The binder in this study covers an uneven patch of cytochrome c552 from Gammaproteobacteria, where proline-rich loops run between short stretches of helix and oily side chains lie beside polar ones. It is a minibinder of 94 residues that meets this surface with a beta sheet and the loops around it.

Target sequence: MSKKMLRSTVVCFLVATCYAFPATALDGYDKFVANCSGCHGENAEGIEGMAPPLYNPELWAKLGDKRNDYIAGVITGGLSGTLNNSDNRFDGMVMPPQDFIDTADLVAITHYILNELNHVTGGPDAALFDKLKSAPHSHKDLQKLRNGN

Starting binder: QRVDFDLDDPDQSVDDVRAAIVELFGGDDDDPDVTKSILVRRGGYVIQLYMPERNLYLFTYGKDGKLRYMSPEPLTVEEALEAFDRAVAEIEAQ

Backbone model:
Amino acid sequence: MSKKMLRSTVVCFLVATCYAFPATALDGYDKFVANCSGCHGENAEGIEGMAPPLYNPELWAKLGDKRNDYIAGVITGGLSGTLNNSDNRFDGMVMPPQDFIDTADLVAITHYILNELNHVTGGPDAALFDKLKSAPHSHKDLQKLRNGN
Amino acid sequence: QRVDFDLDDPDQSVDDVRAAIVELFGGDDDDPDVTKSILVRRGGYVIQLYMPERNLYLFTYGKDGKLRYMSPEPLTVEEALEAFDRAVAEIEAQ
């Protein structure tokens, strides 16, 4: 009786994806320092003559359910008119769009600004950032959001 | 309205960017709701031209993502061309 060796082609692929760590688990503060602190300061305290402080609990509370749309819209589309109409110490300043920053980093940055710095819950998700990168709010619409309209 | 350039692509050139600066920012567009920008990548650096409400500015960002330069005043198109050429020269000297 001849033994036939049946060649088993069953290869157990241990898919390493079971052990894959989220690639987007980023420290929002470190990303803020890298991308935002040049204008806003390393503690988000603002730099007089350049950019306002981002600690502003009154602003974030006033925005309420518009908060995510506002902060993501400003980051992706920039803002200029509000700075010209704000406190004199920030006159003539512009915030340029930061839409070239990776979406995952923007999510982490806004988590730092809103949740850690200003103690509010929530924040823009990746889908909102991606939408606003492709179709930014106008500065006129952002000014309306900021002013409660 | 954003126009992107990658100067690491051999099919894209400084002259292409200069032409876009003139074309995009040189018109007399009265639509304040349309923000215009040009984003230029080179060797990990970013040069950004940004015109909200008819005021043209230039920003540069280093490989680490940090701001390296911000024009202190609005630029004319000619000043923007000069600032762009200077930014490219500084990047290429690295």

Nothing here was measured in a lab: the structures and the effects on binding are all computed. Each mutant is built on and compared with the reference, the best design up to that point. Replaced residues always belong to the binder, and the residues they contact belong to the target.

What do Thr35→Ser and Leu39→Tyr do? Thr35, in a loop, grazes the target's His139, while Leu39, on the second strand, rests against Phe100.

Prediction: The pair is predicted to weaken binding. Ser35 makes only faint contacts, and Tyr39 stays on Phe100 while adding a hydrogen bond to Asp99. However, the binder's Tyr50 loses its bond to the target's Met95 backbone, so the larger ring may shift the sheet.

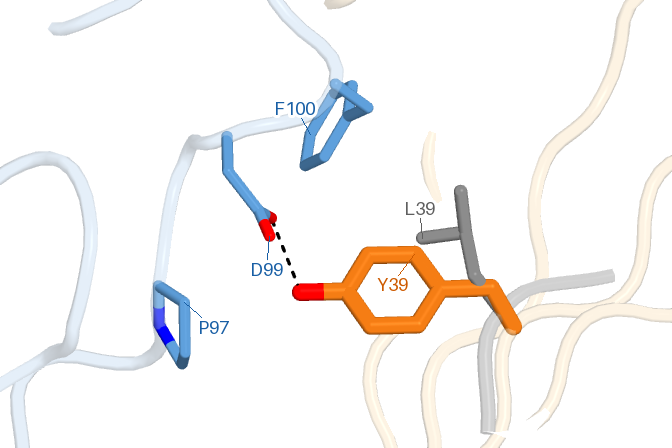
Leu39→Tyr near the target's Pro97, Asp99 and Phe100, with the old side chain gray, the new one orange and the target's residues blue. In every panel, a dashed line is a polar contact in that particular model; only those that persist from model to model count as bonds in the text.

How about Leu39→Arg with Asp64→Glu? Leu39 lies against Phe100, and the loop residue Asp64 just reaches Ala34.

Prediction: Binding is expected to weaken. Both new side chains keep the old contacts, but the binder's Gln48 loses its hydrogen bond to the target's Pro97 backbone. A charged arginine may suit the oily Phe100 less well than leucine does.

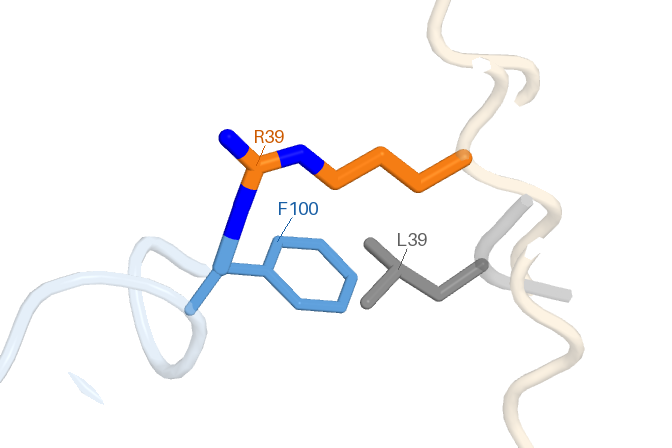
Leu39→Arg beside the target's Phe100.

What follows from Phe59→Trp and Tyr61→Ile on the fourth strand? Phe59 sits on Pro96, while Tyr61 hydrogen-bonds to Gln98 and leans on Phe100.

Prediction: This mutant is predicted to weaken binding, and its position on the target is uncertain. Isoleucine cannot make the bond to Gln98 and tryptophan may crowd Pro96, but either could be responsible.

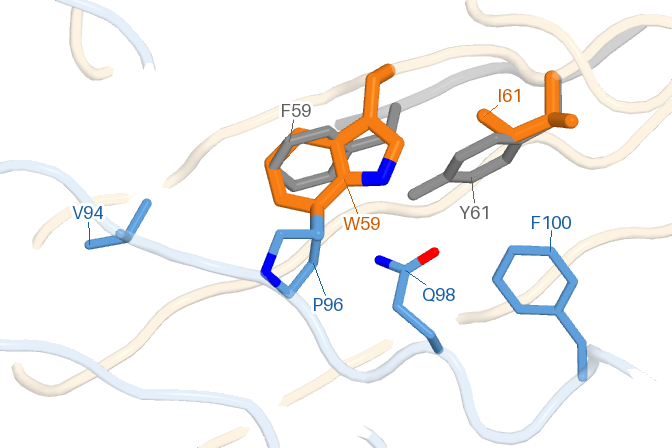
Phe59→Trp and Tyr61→Ile with the target's Val94, Pro96, Gln98 and Phe100.

What if Arg2→Tyr, Glu53→Asp, Phe59→Leu and Tyr61→Phe come together? Arg2, on the first strand, forms a salt bridge with Asp99, and the loop residue Glu53 brushes Ser80. The two rings cover Pro96, Gln98 and Phe100.

Prediction: Modelled binding weakens sharply, with no reliable pose. Losing Arg2's charge, Tyr61's hydroxyl and Phe59's ring at once probably removes too much.

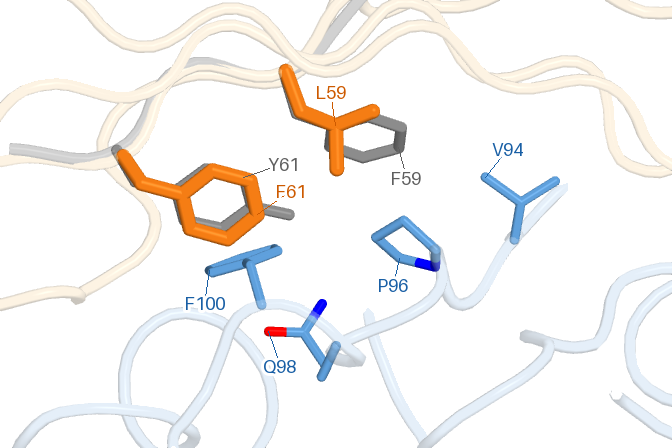
Phe59→Leu and Tyr61→Phe, overlaid on the reference pose, near the target's Val94, Pro96, Gln98 and Phe100.

What is the effect of Arg41→Ile and Lys66→Val? Arg41, on the second strand, skims Phe100, and Lys66 reaches from a loop to lie on Ala34.

Prediction: Binding is predicted to stay about the same. Ile41 has no lasting contact with the target, and Val66 still meets Ala34. Neither positive charge seems essential here.

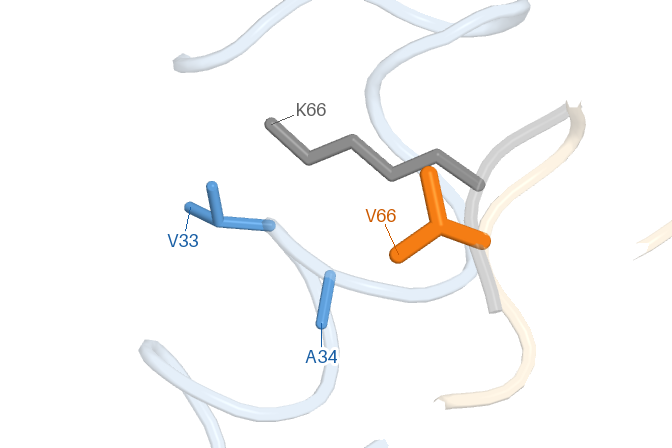
Lys66→Val beside the target's Val33 and Ala34.

How do Tyr61→Trp and Gly65→Leu fare? Tyr61 engages Gln98 and Phe100, while Gly65, in the next loop, lightly touches the target's Ala34 and Asn35.

Prediction: Little changes in computed binding. Trp61 gives up the hydrogen bond but spreads over Pro96, Gln98 and Phe100, and Leu65 joins it on Phe100. The binder's Tyr50 switches its backbone partner from Met95 to Gly77. Added packing may offset the lost polar contact.

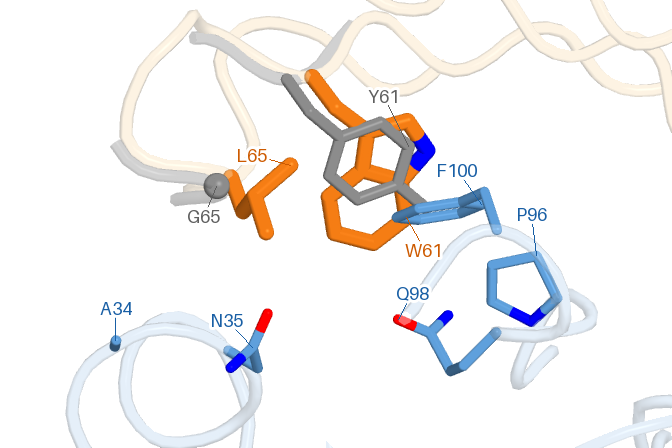
Tyr61→Trp and Gly65→Leu among the target's Ala34, Asn35, Pro96, Gln98 and Phe100.

What happens with Arg2→Lys and Gln48→Phe? Arg2 pairs with Asp99, and Gln48, on the third strand, hydrogen-bonds to the Pro97 backbone.

Prediction: Together they are predicted to weaken binding, leaving the pose in doubt. Lysine keeps the charge but lacks arginine's broad bonding tip, and phenylalanine offers the backbone no hydrogen bond. Both may contribute.

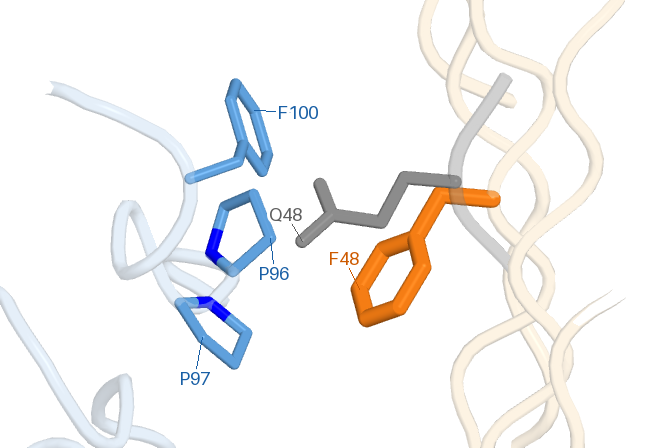
Gln48→Phe near the target's Pro96, Pro97 and Phe100.

And Tyr61→Arg with Val77→Thr? Tyr61 contacts Gln98 and Phe100, whereas Val77, in the second helix, has no stable target contact.

Prediction: Expected binding is essentially unchanged. Arg61 keeps both of tyrosine's interactions and adds a hydrogen bond to the target's Asn35 backbone, though the binder's Tyr50 lets go of Met95. Thr77 stays clear. Like tryptophan, arginine is large and flat-ended, which may be why it can stand in.

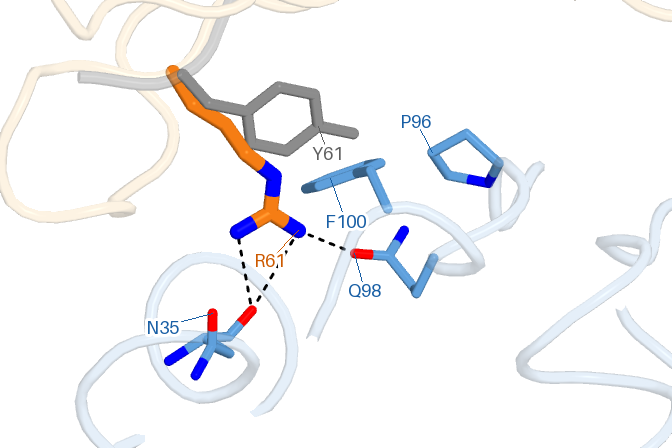
Tyr61→Arg with the target's Asn35, Pro96, Gln98 and Phe100.

What comes of Tyr50→Glu and Tyr57→Trp? Tyr50, on the third strand, lies against Pro96, Pro97 and His139 and hydrogen-bonds to His139 and the Met95 backbone. Tyr57, on the fourth, covers Val94.

Prediction: Binding is predicted to hold roughly level. Glu50 retains only the Pro97 contact, and Trp57 remains on Val94. The contacts do not explain why so much can be given up.

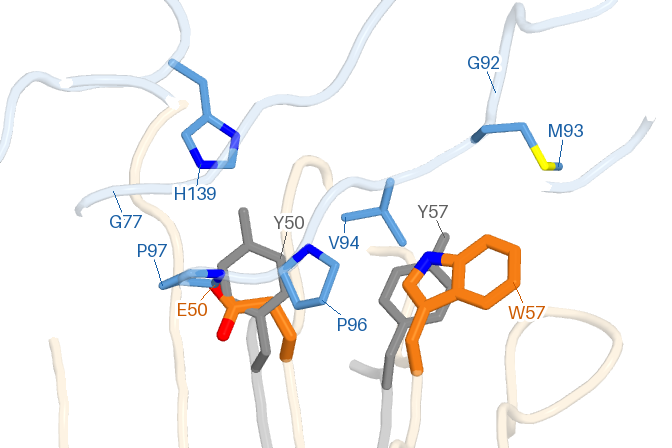
Tyr50→Glu and Tyr57→Trp near the target's Val94, Pro96, Pro97 and His139.

What about Arg2→Tyr, Gln48→Phe, Tyr50→Val and Pro52→Lys? The first three residues engage Asp99, the stretch from Met95 to Pro97, and His139. Pro52, in a loop, nestles against Ser80.

Prediction: The combination is predicted to weaken binding greatly, and no trustworthy pose emerges. It removes the polar groups facing Asp99 and the nearby backbone, along with a proline that may stiffen the loop. No single cause can be picked out.

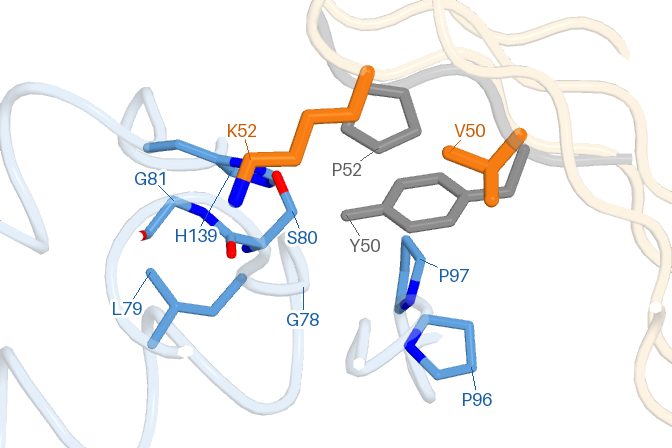
Tyr50→Val and Pro52→Lys, overlaid on the reference pose, near the target's Ser80, Pro96, Pro97 and His139.

How does the binder respond to Leu39→Trp and Pro52→Trp? The original residues touch Phe100 and Ser80, respectively.

Prediction: Computed binding is much weaker, and the binder cannot be placed with confidence. Two bulky rings may simply not fit where compact side chains sat.

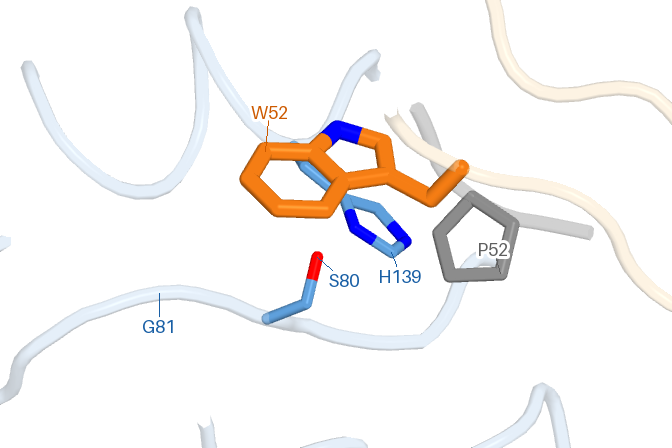
Pro52→Trp beside the target's Ser80, Gly81 and His139.

What do Arg2→Asn and Met70→Gln bring? Arg2 makes the salt bridge to Asp99, and Met70, on the fifth strand, grazes the target's Met50.

Prediction: They are expected to weaken binding. The short, neutral Asn2 hardly reaches Asp99, and the binder's Tyr61 loses its bond to Gln98. Gln70 touches as lightly as methionine did, so the missing salt bridge is the likelier cause.

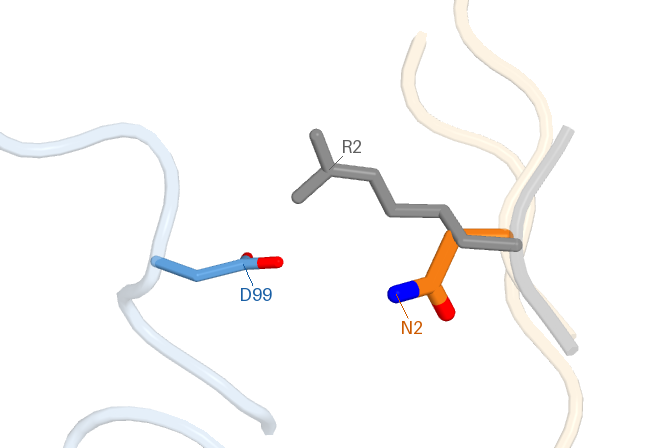
Arg2→Asn facing the target's Asp99.

What changes with Thr35→Asp and Gln48→Arg? Thr35 brushes His139, and Gln48 bonds to the Pro97 backbone.

Prediction: The pair is predicted to strengthen binding and becomes the reference. Asp35 presses against His139 and hydrogen-bonds to it. Arg48 lies along Pro97 and gives Asp99 a second salt bridge. The binder's Arg2 also gains contacts with Pro97, Pro136 and the Thr76 backbone, while Tyr50 releases Met95. Each replacement offers a complementary partner to a polar target residue, so both may help.

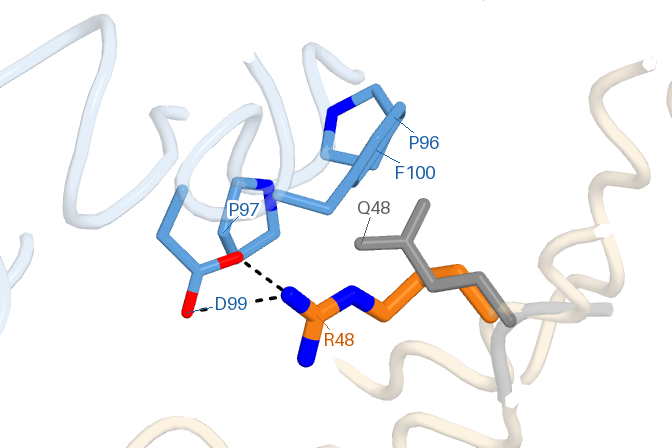
Gln48→Arg with the target's Pro96, Pro97, Asp99 and Phe100.

What of Leu67→Val and Ala83→Leu? Leu67, in a loop, only skims the target's Cys39, and Ala83, in the second helix, makes no steady contact.

Prediction: Modelled binding strengthens, and both replacements join the reference. Val67 settles against Gly38, where a compact, branched side chain may fit more closely. Leu83 stays off the target, so any effect it has is probably indirect.

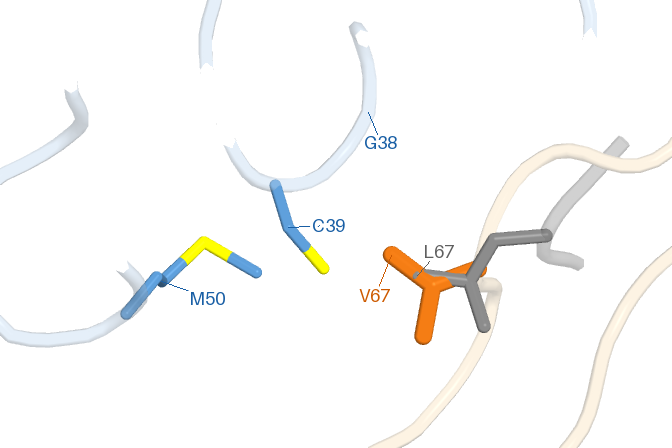
Leu67→Val near the target's Gly38, Cys39 and Met50.

What is the result of Ser37→Thr, Arg42→Leu, Glu53→Ala and Lys63→Pro? In the current reference, the binder's Ser37, on the second strand, grazes Pro97, and Glu53 touches and hydrogen-bonds to His139. Arg42, on the second strand, and Lys63, in a loop, have no lasting target contacts.

Prediction: This set is predicted to strengthen binding, and all four are carried forward. Thr37 still just reaches Pro97, Ala53 largely releases His139, and Leu42 and Pro63 stay clear. The binder's Lys66 gains a hydrogen bond to the target's Ser37. Pro63 might steady that loop, but the contacts leave the gain mostly unexplained.

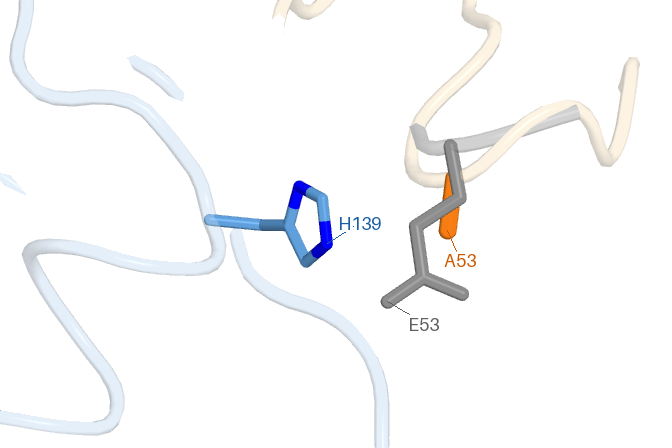
Glu53→Ala beside the target's His139.

What happens with Arg41→Leu and Val67→Ser? Arg41 lightly touches Phe100, and Val67 now rests on both Gly38 and Cys39.

Prediction: Expected binding weakens steeply. Leu41 drifts off the target, and Ser67 keeps only a faint touch on Cys39. The binder's Tyr50 and Lys66 gain hydrogen bonds, but its Asp33 loses a salt bridge to Lys140 and its Arg2 leaves Pro136. Since the similar Ile41 was tolerated earlier, suspicion falls on losing valine's nonpolar packing.

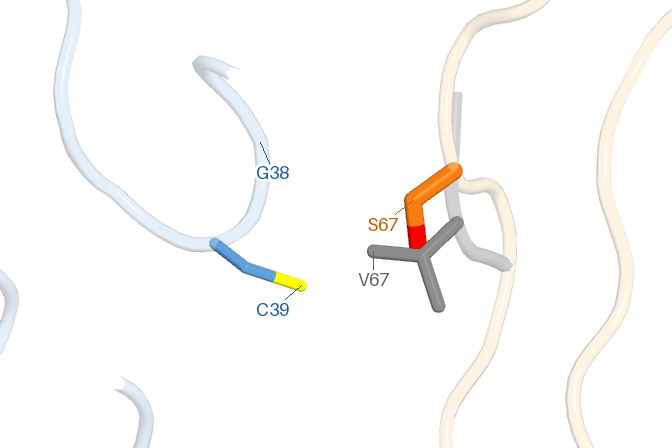
Val67→Ser near the target's Gly38 and Cys39.

How do Arg48→Gln and Phe59→Gly play out? Arg48 contacts Pro97 and pairs with Asp99, while Phe59 covers Pro96.

Prediction: They are predicted to weaken binding severely, with no dependable pose. Glutamine gives up a salt bridge, and glycine probably both uncovers Pro96 and loosens the strand.

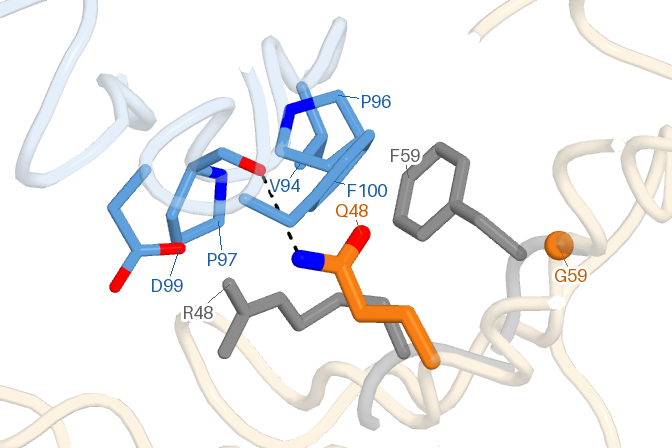
Arg48→Gln and Phe59→Gly with the target's Val94, Pro96, Pro97, Asp99 and Phe100.

What follows from Arg2→Asn, Pro32→Ala, Arg41→His and Tyr61→Gln? Arg2 now engages Asp99, Pro136 and the Lys133 backbone. Pro32, in a loop, grazes His139, Arg41 skims Phe100, and Tyr61 holds Gln98 and Phe100.

Prediction: Computed binding is far weaker and the placement is uncertain. The shorter side chains at positions 2 and 61 probably cannot span their former partners, though neither is tested alone.

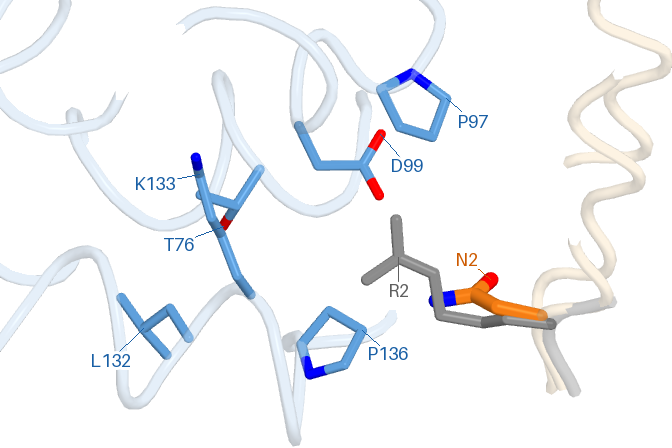
Arg2→Asn, overlaid on the reference pose, near the target's Asp99, Lys133 and Pro136.

The best design overall carries Thr35→Asp, Ser37→Thr, Arg42→Leu, Gln48→Arg, Glu53→Ala, Lys63→Pro, Leu67→Val and Ala83→Leu. It is predicted to bind far more strongly than the starting binder, with a confidently modelled interface.

Final binder: QRVDFDLDDPDQSVDDVRAAIVELFGGDDDDPDVDKTILVRLGGYVIRLYMPARNLYLFTYGPDGKVRYMSPEPLTVEEALELFDRAVAEIEAQ

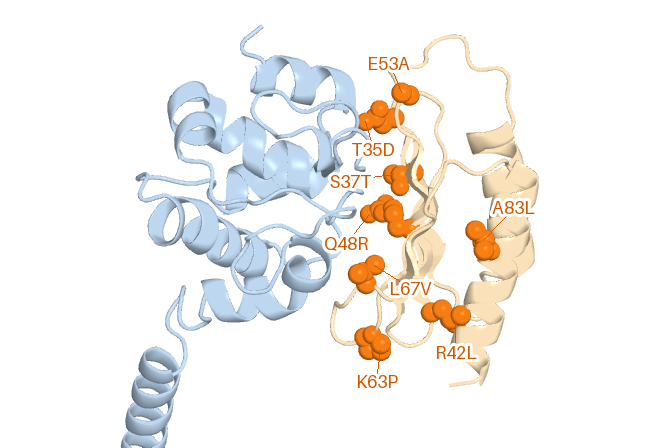
The whole final complex, with the target pale blue, the binder pale orange and the side chains that differ from the start as orange spheres.

The predictions favor a binder that covers the target's stretch from Val94 to Phe100 with nonpolar side chains and meets its Asp99 with arginines at positions 2 and 48. The binder's Tyr57 lies on Val94, Phe59 on Pro96, Tyr50 across both prolines, and Leu39 and Val46 on Phe100. Position 61 suits a large side chain that reaches Gln98 and Phe100: tyrosine, tryptophan or arginine. Tyr50 also appears replaceable, at least by glutamate alongside Trp57.

Around that center, the favored design sets Asp35 against the target's His139 and Asp33 against Lys140. The compact Pro52 fits against Ser80 and Val67 against Gly38 and Cys39, while Lys66 bonds to the neighboring target helix.

The predictions argue against replacing Arg2, Phe59 or Pro52, putting larger or charged residues at 39, an aromatic ring at 48, or a small polar residue at 67. Each of these was tried only alongside other replacements, so they are recurring or suggestive patterns rather than isolated effects.